User: Here is an antibody Fv, a VH paired with a VL, set against an OB domain-containing protein from Archaea. The target sequence may be only one domain of that protein.
Target: MIQIKISELSVGSSDVSIEGTVAEKGEVREVNTRFGSKKVCDFTIEDDSGKIKFSLWEEAIETAKEGDKVSVAGAYVTEWNGTLQLNIPRNGTFEVKK
Starting design, VH then VL: VH: QVQLQESGPGLVKPSETLSLTCTVSGGSIDGYEYDWGWIRQPPGKGLEWIGSIYNGEETLYNPSLKSRVTISVDTSKNQFSLKMNSMTAADTAVYYCARQVWFFNRETYQIYGVAIDYWGQGTLVTVSS VL: QSALTQPPSVSGAPGQRVAISCTGSSANIGSPDGVHWYQQLPRTAPKLLIYGANKRYSGVPDRFSGSQSGTSASLVITGLQPEDEADYFCQSWDDSLKADVFGTGTKVTVL

Folding the sequences together gives this model.
């Protein structure tokens, strides 16, 4: 039911809901896969408790920019080199609030 | 803790179609950093990749099986399925569903591994007249 | 249909070192998707040990290690334990075939 603060996330957290602001939009990059090239863009989302890296894939990348207020639901957390990564599956919710 | 569980018939008649379903729990089937596949193992023998599906729509199949294999996703049930037509005795095997995770470098965005991190328990399918 | 070549069996006493080779080609082991190793205990599903040639999957003891040189890979088990008795398979994507390929499998026996 209730949104969680970014500082409360850990590796393996799933079905996560957070709200925050896009602090940074990284470069759009390409991952060459056996299914073809896939676009990914890492963002940083922050709330009053902290920041987390966050990826959007393909057409979803263009839905968000720095400064946007966003709501994320159904997300899961992974790790790369000690840095947490928030991920949204296709059936998760990512919304930019006006 | 993602778990995968195969379900379907254990006995199939020659020339008929095998239909198996994999139910995924503890995680979403719709992640962008992994794909979902089927592998089989004839009794006492090695492993053979059948195919995989990415993002519910893009498929790759073993070329030797491609003409008779279909893999599909039902997102609402968090399941993916295998259909294999024209079964013969040579298709008798344990069938596994699997999740394949894409390991890529978050600095260079180059893949350095694509490996199966979760396997189902396996289900024996016997093709018998 | 192609498979990666492994020795059919290797054996060692508890505490010893065993090595398992996996031989392929530039189309598979030599490709960017890497080579991976799985352990299959009797009558169970395989589980991931090593990915990307040399990276240990979460929870895998450090007595398991992997390496790659060109189109060949190796899995090494040091300090061999009775519970390491299993079948071991390597795996890689083959870009020429457009298929995942598995090794022929190696049975490890603990004496």
């Amino acid at each position: 039911m209730i949104q969680i603060k970014i500082s409360e996330l850990s590796v393996g957290s799933s079905d996560v809901s957070i709200e925050g602001t896009v602090a940074e939009k990284g470069e759009v990059r390409e991952v060459n896969t056996r299914f073809g090239s896939k676009k990914v863009c890492d963002f940083t989302i922050e709330d009053d408790s902290g920041k987390i890296k966050f990826s959007l894939w393909e057409e979803a990348i263009e839905t968000a920019k720095e400064g946007d207020k966003v709501s994320v639901a159904g997300a899961y957390v992974t790790e790369w080199n000690g840095t947490l990564q928030l991920n949204i599956p296709r059936n998760g919710t990512f919304e930019v609030k006006k | 803790q993602v778990q995968l569980q195969e379900s379907g018939p254990g006995l199939v008649k020659p020339s008929e179609t095998l239909s198996l379903t994999c139910t995924v729990s503890g995680g979403s089937i719709d992640g962008y950093e992994y794909d979902w596949g089927w592998i089989r193992q004839p009794p006492g023998k090695g492993l053979e990749w059948i195919g995989s599906i990415y993002n519910g729509e893009e498929t790759l199949y073993n070329p030797s099986l491609k003409s008779r294999v279909t893999i599909s996703v039902d997102t609402s049930k968090n399941q993916f399925s295998l259909k294999m037509n024209s079964m013969t005795a040579a298709d008798t095997a344990v069938y596994y569903c699997a999740r394949q995770v894409w390991f890529f470098n978050r600095e260079t965005y180059q893949i350095y591994g694509v490996a199966i991190d979760y396997w189902g328990q396996g289900t024996l399918v016997t093709v018998s007249s | 249909q192609s498979a990666l070549t492994q020795p059919p069996s290797v054996s060692g006493a508890p505490g010893q070192r065993v090595a398992i080779s996996c031989t392929g080609s530039s189309a598979n082991i030599g490709s960017p998707d890497g080579v991976h190793w799985y352990q299959q205990l009797p009558r169970t599903a395989p589980k991931l040990l090593i990915y990307g040639a040399n990276k240990r999957y979460s929870g895998v003891p450090d007595r398991f290690s992997g390496s790659q040189s060109g189109t060949s890979a190796s899995l090494v088990i040091t300090g061999l334990q009775p519970e390491d008795e299993a079948d071991y398979f390597c795996q890689s994507w083959d870009d020429s075939l457009k298929a995942d390929v598995f090794g022929t499998g190696t049975k490890v026996t603990v004496l």
How does the design sit on the target?

Reply: Mostly through VH. Residues are numbered sequentially along each chain. CDR-H1 lies by the target loop P89, R90 and N91, where VH D30 forms a salt bridge and a backbone-to-backbone H-bond with target R90. CDR-H2 covers target F35 and K38 with Y54, while E58 pairs its negative charge with K38. CDR-H3 runs along the target's strands: F104 packs against V31 and W57, Y109 reaches R29, V31, V40 and D42, and R106 forms a salt bridge with D42. VL adds a smaller patch, with D33 and D100 both forming salt bridges with target R34. The structures are models, and whether a substitution strengthens, weakens or keeps binding is likewise computed, not measured.

User: The starting design is the first reference, then. Were the binder to carry VH Y34N in CDR-H1 and VH T108V in CDR-H3, how would it fare?

Reply: Likely on par with the reference, which stays as it is. Y34 packs against target Y76, and N34 makes no steady contact. T108 offers a backbone H-bond to target R29, which V108 loses. Since both contacts vanish at little predicted cost, they probably contribute little here.

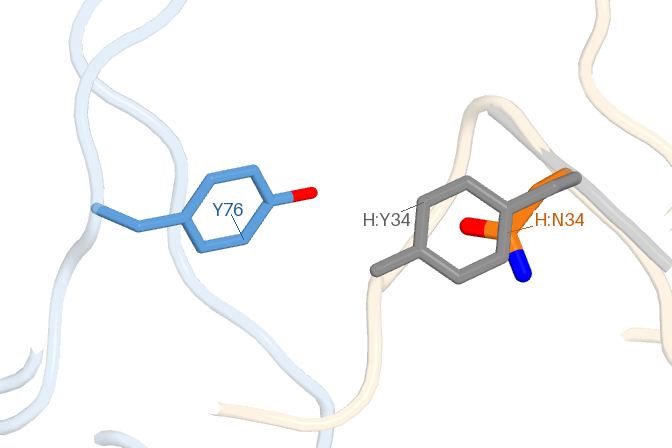
Close-up of VH Y34N near target Y76, with the old side chain in gray, the new one in orange and the target's residues in blue. Throughout, dashed lines are the polar contacts of just the one model drawn; the discussion ignores those that don't recur across predictions.

User: Would a VH Y54F variant, changed in CDR-H2, be predicted to bind more weakly than the reference, or more strongly?

Reply: Probably neither; the prediction is roughly equal, and Y54 stays. Both Y54 and F54 pack on target F35 and K38. The two side chains differ only by a hydroxyl, so the aromatic ring probably does most of the work.

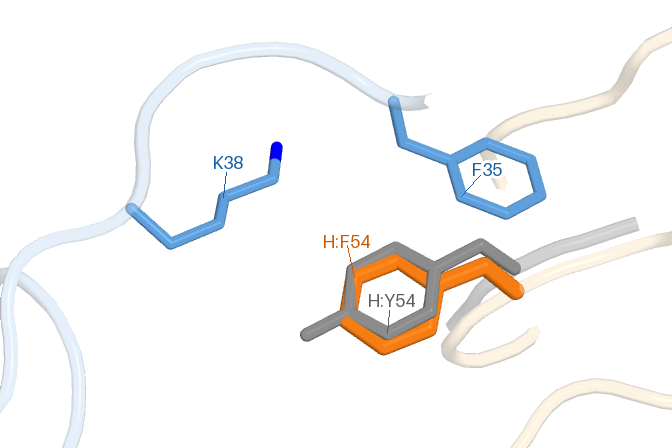
Close-up of VH Y54F beside target F35 and K38.

User: VH R106Y together with VH T108S, both in CDR-H3: good idea or bad idea for binding?

Reply: Bad idea; predicted binding drops, and the reference is kept. R106 has a salt bridge with target D42, an H-bond to S55, and packing on W80 and Q85. Y106 keeps only the Q85 packing and adds an H-bond to N87. S108 loses the backbone H-bond to R29. Losing the positive charge facing D42 is a likely cause, but the trial doesn't separate the two substitutions.

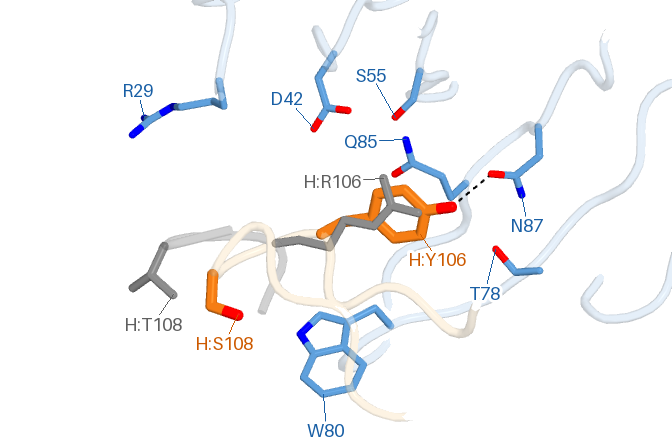
Close-up of VH R106Y and T108S, with target R29, D42, S55, T78, W80, Q85 and N87 drawn.

User: Imagine a binder that differs from the reference only by VH G31Y, in CDR-H1. How would its affinity compare?

Reply: Comparable, with predicted affinity roughly unchanged, so G31 remains. Glycine only grazes target Y76 and P89, whereas Y31 packs on both. Nearby, though, D30 loses its packing on P89, E33 its packing on W57, and Y34 its packing on Y76. The new ring may simply replace contacts its neighbours already made.

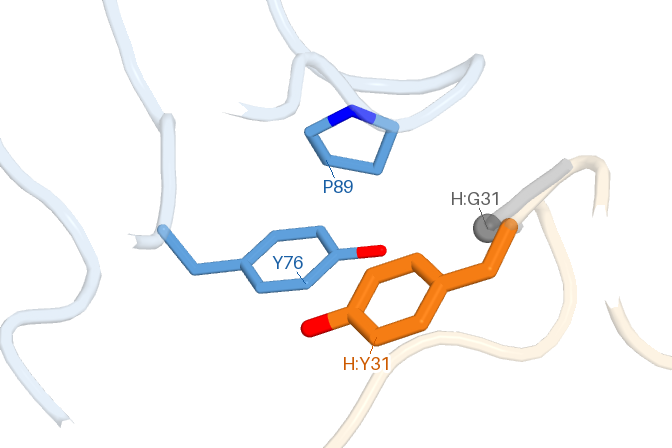
Close-up of VH G31Y near target Y76 and P89.

User: In terms of binding, is VH S28I, also in CDR-H1, an improvement or a regression?

Reply: Neither; it is predicted to perform on par, and S28 stays. S28 packs on target P89, and the larger, greasier I28 touches both P89 and Y76. Y34 gives up its own contact with Y76, so the gain is probably offset in part.

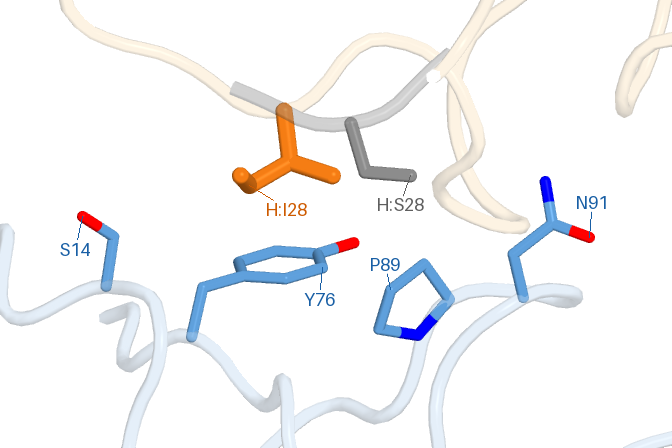
Close-up of VH S28I, with target S14, Y76, P89 and N91 drawn.

User: Would VH S28W, a much bigger side chain at that position, compromise the hold on the target?

Reply: Unlikely; the predicted hold stays about the same, and the reference is unchanged. W28 packs on target Y76 and P89, as I28 does. Again Y34 loses Y76, and Y32 loses its packing on R90. Added bulk at this edge seems to be tolerated without being rewarded.

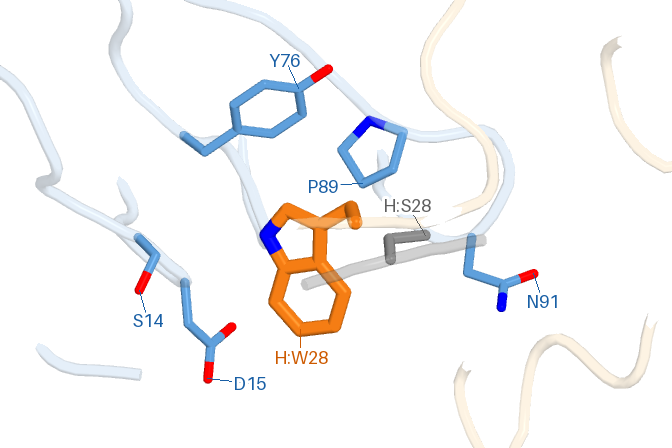
Close-up of VH S28W, with target S14, D15, Y76, P89 and N91 drawn.

User: Were the binder to carry VH S52R in CDR-H2 and VH E107Y in CDR-H3, how would it fare?

Reply: Likely far worse than the reference, so neither is carried forward. In the reference, S52 sits at the fringe of target F35 and E107 at the fringe of R29. With both substitutions the model no longer places the binder reliably, so there are no new contacts to interpret, and the blame can't be divided between the two.

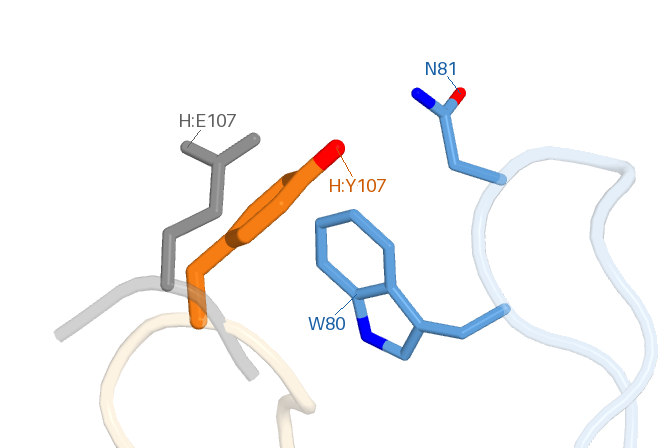
Close-up of VH E107Y, with target W80 and N81 drawn.

User: Would a VH Y109W variant, in CDR-H3, be expected to bind more weakly than the reference, or more strongly?

Reply: More strongly, most likely, so W109 joins the reference. Y109 packs on target R29, V31 and V40 and has an H-bond to D42. W109 keeps R29, V40 and that H-bond, and adds packing on D42, S55 and W57, though it drops V31 in this model. The larger aromatic surface plausibly explains the predicted gain.

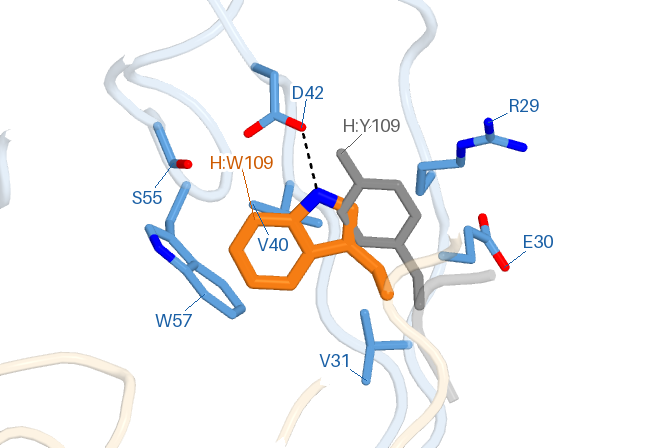
Close-up of VH Y109W, with target R29, E30, V31, V40, D42, S55 and W57 drawn.

User: VH F104Y in CDR-H3 with VL D100R in CDR-L3: good idea or bad idea?

Reply: Bad idea; binding is predicted to drop, and the reference keeps F104 and D100. Y104 makes the same contacts as F104: packing on target V31 and W57, and a backbone H-bond to W80. VL D100, however, has a salt bridge with target R34, and R100 has no steady contact. Putting positive charge near positive charge is the likelier culprit, though this trial alone doesn't prove it.

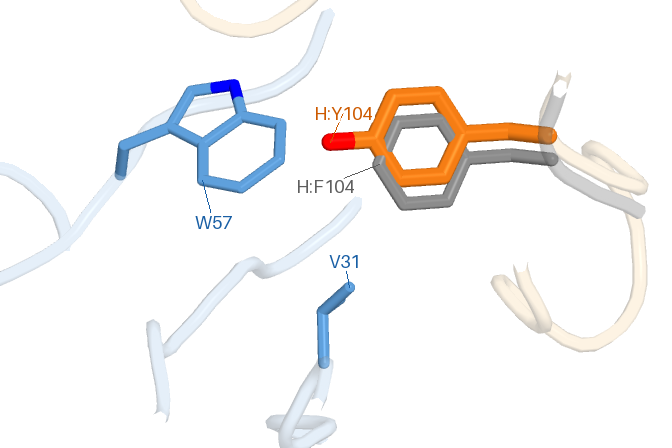
Close-up of VH F104Y beside target V31 and W57.

User: Imagine the reference with only VH Y32N in CDR-H1 and VH G56A in CDR-H2 added. How would its affinity compare?

Reply: Comparable, roughly unchanged by prediction, and neither is adopted. Y32 and N32 both pack on target W57. G56 lies at the margin of R90, and A56 makes no steady contact. With so little altered at either site, an even result is unsurprising.

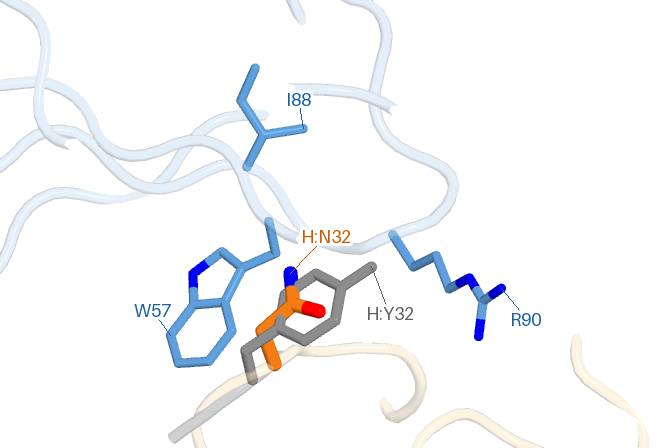
Close-up of VH Y32N, with target W57, I88 and R90 drawn.

User: Is the pair VH Y34E, in CDR-H1, and VH N55L, in CDR-H2, an improvement or a regression?

Reply: An improvement, by prediction, and both enter the reference. Their direct contacts hardly explain it. Y34 and E34 each only skim target Y76, while N55 and L55 both pack on R90 and give it a backbone H-bond. Around them, Y32 regains packing on R90 and E33 on W57. Which substitution matters more is unresolved.

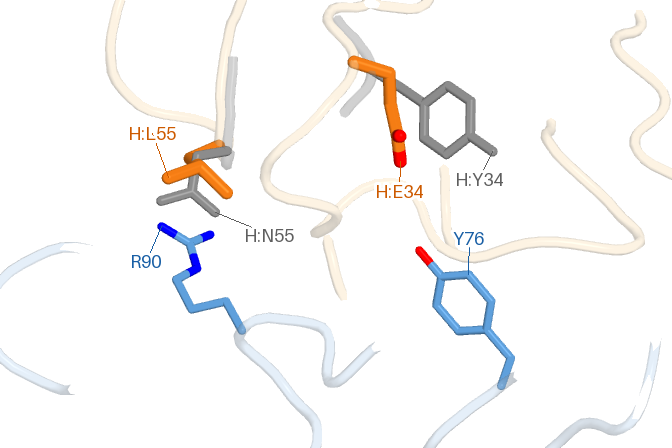
Close-up of VH Y34E and N55L beside target Y76 and R90.

User: VH D30 has that salt bridge with target R90. Would D30L compromise the hold?

Reply: Unlikely; the hold would probably tighten, and L30 joins the reference. The salt bridge goes, but the backbone-to-backbone H-bond with R90 and the packing on N91 remain, and E34 gains an H-bond to Y76. One plausible reason is that leucine, unlike aspartate, pays no price for shedding water from a charge.

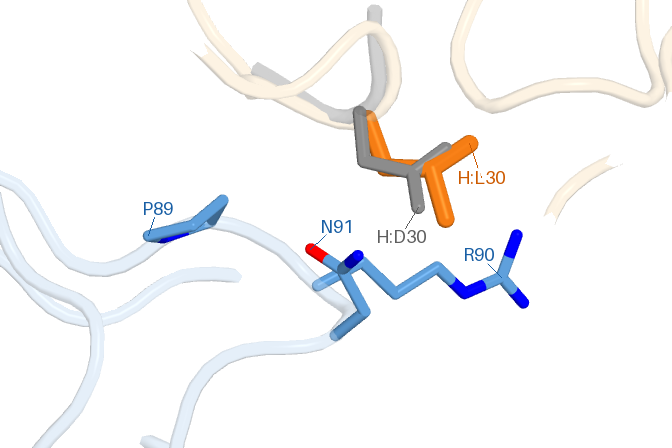
Close-up of VH D30L, with target P89, R90 and N91 drawn.

User: Were the binder to carry VH D35N in CDR-H1 and VH N105I in CDR-H3, how would it fare?

Reply: Likely far worse than the reference, which stands. D35 packs on target F35, and N35 loses that. N105 packs on W80, where I105 barely makes contact. R106 gains a salt bridge with D42, but E58 loses its own with K38. The lost contacts fit the direction of the result, but they don't show which substitution does the harm.

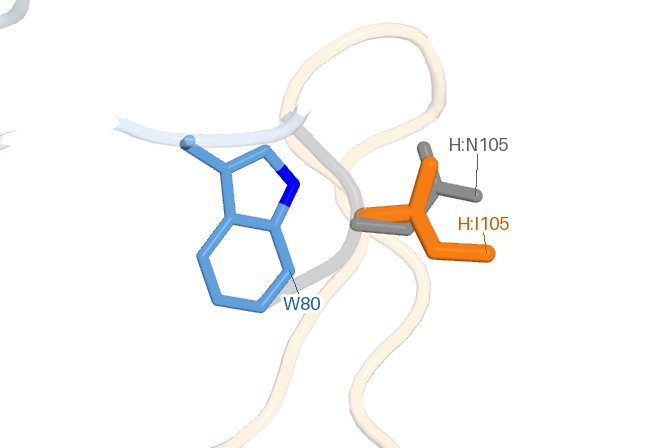
Close-up of VH N105I beside target W80.

User: Would a variant with VH L30D, restoring the original aspartate, and VH E107D be predicted to bind more weakly than the reference, or more strongly?

Reply: More weakly, most likely, so L30 and E107 stay. D30 packs on target R90 but lacks the backbone H-bond to it and the N91 packing that L30 has. E107 packs on W80, while D107 has H-bonds to W80 and N81. The predicted drop agrees with the gain from D30L, though E107D may share in it.

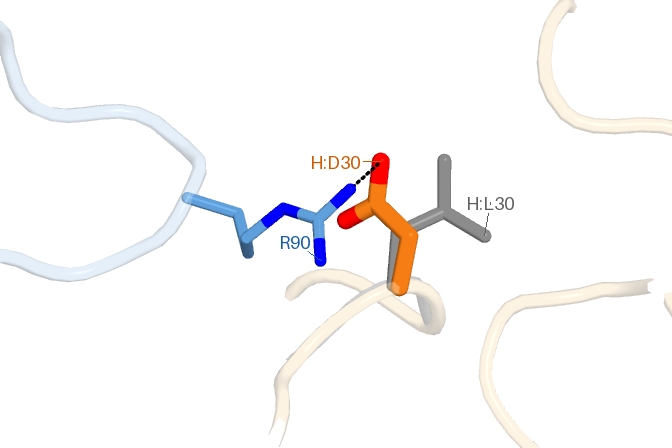
Close-up of VH L30D near target R90, with the old binder laid onto the new pose.

User: And VH F104Y on its own: good idea or bad idea?

Reply: Neither, really; predicted binding holds steady, and F104 is retained. Both residues pack on target V31 and W57 and keep the backbone H-bond to W80. An aromatic ring seems to be what counts here. This also strengthens the case against VL D100R in the earlier pair, although the reference has changed since.

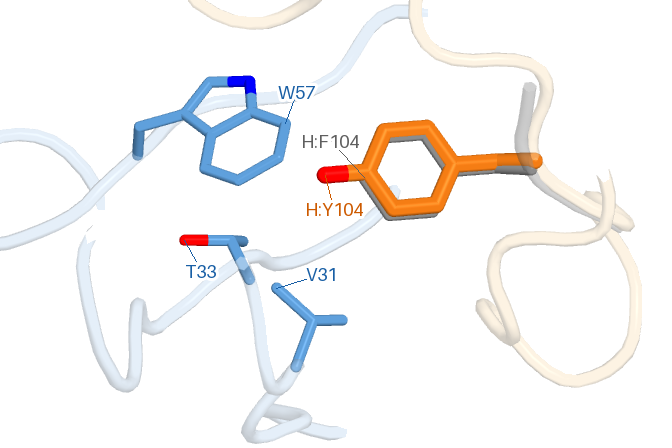
Close-up of VH F104Y, with target V31, T33 and W57 drawn.

User: Imagine the reference with only VH Y54E in CDR-H2 and VH R106W in CDR-H3 added. How would its affinity compare?

Reply: Much lower affinity, by prediction, and neither is kept. E54 still packs on target F35 and forms a salt bridge with K38, but E58 loses its contacts with both. W106 touches more than R106 did, adding T78 and E79 to W80 and Q85. One acid may merely be displacing another at K38; the pair leaves the blame undivided.

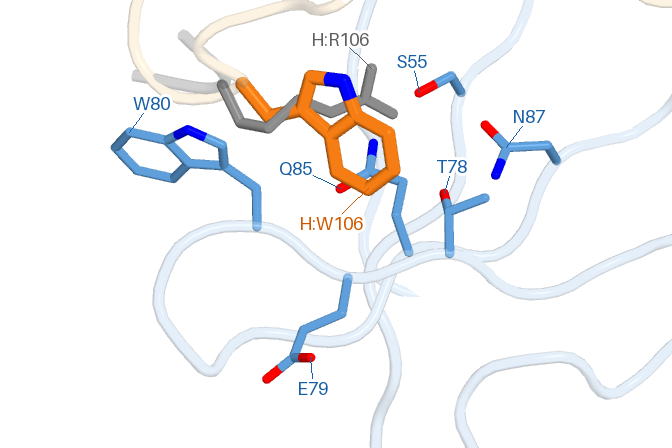
Close-up of VH R106W, with target S55, T78, E79, W80, Q85 and N87 drawn.

User: Which design comes out best, then?

Reply: The reference carrying VH D30L, Y34E, N55L and Y109W, predicted to bind far better than the starting design.
Best design, VH then VL: VH: QVQLQESGPGLVKPSETLSLTCTVSGGSILGYEEDWGWIRQPPGKGLEWIGSIYLGEETLYNPSLKSRVTISVDTSKNQFSLKMNSMTAADTAVYYCARQVWFFNRETWQIYGVAIDYWGQGTLVTVSS VL: QSALTQPPSVSGAPGQRVAISCTGSSANIGSPDGVHWYQQLPRTAPKLLIYGANKRYSGVPDRFSGSQSGTSASLVITGLQPEDEADYFCQSWDDSLKADVFGTGTKVTVL

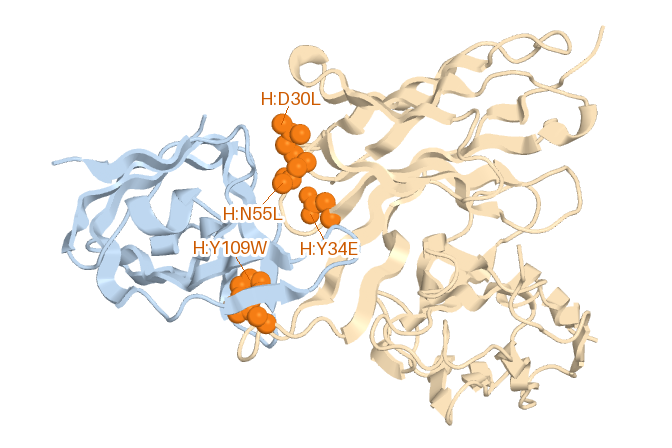
The whole final complex, with the target in pale blue, the binder in pale orange and the side chains that differ from the start as orange spheres.

User: What does this target want from a binder?

Reply: The predictions favor broad aromatic side chains from CDR-H3 against the target's strands: tryptophan at VH 109, and phenylalanine or tyrosine at 104, over V31 and W57. Around target F35 and K38, they favor an aromatic at VH 54, with E58 free to pair with K38. Target R34 suits negative charge from VL D33 and D100; arginine at VL 100 is best avoided, though it was only tried beside F104Y.

By target R90 and N91, leucine at VH 30 looks better than aspartate, provided the backbone H-bond survives. E34 and L55 are predicted to help as a pair, with their shares unknown. VH 28, 31 and 32 seem forgiving.

More caution is due at VH 35, 105, 106 and 107. Every substitution tried there is predicted to weaken binding, but always alongside another, so keeping D35, N105, R106 and E107 is the safer choice, not a proven rule. New contacts alone are a poor guide: W106 gains several in a variant predicted to fare far worse.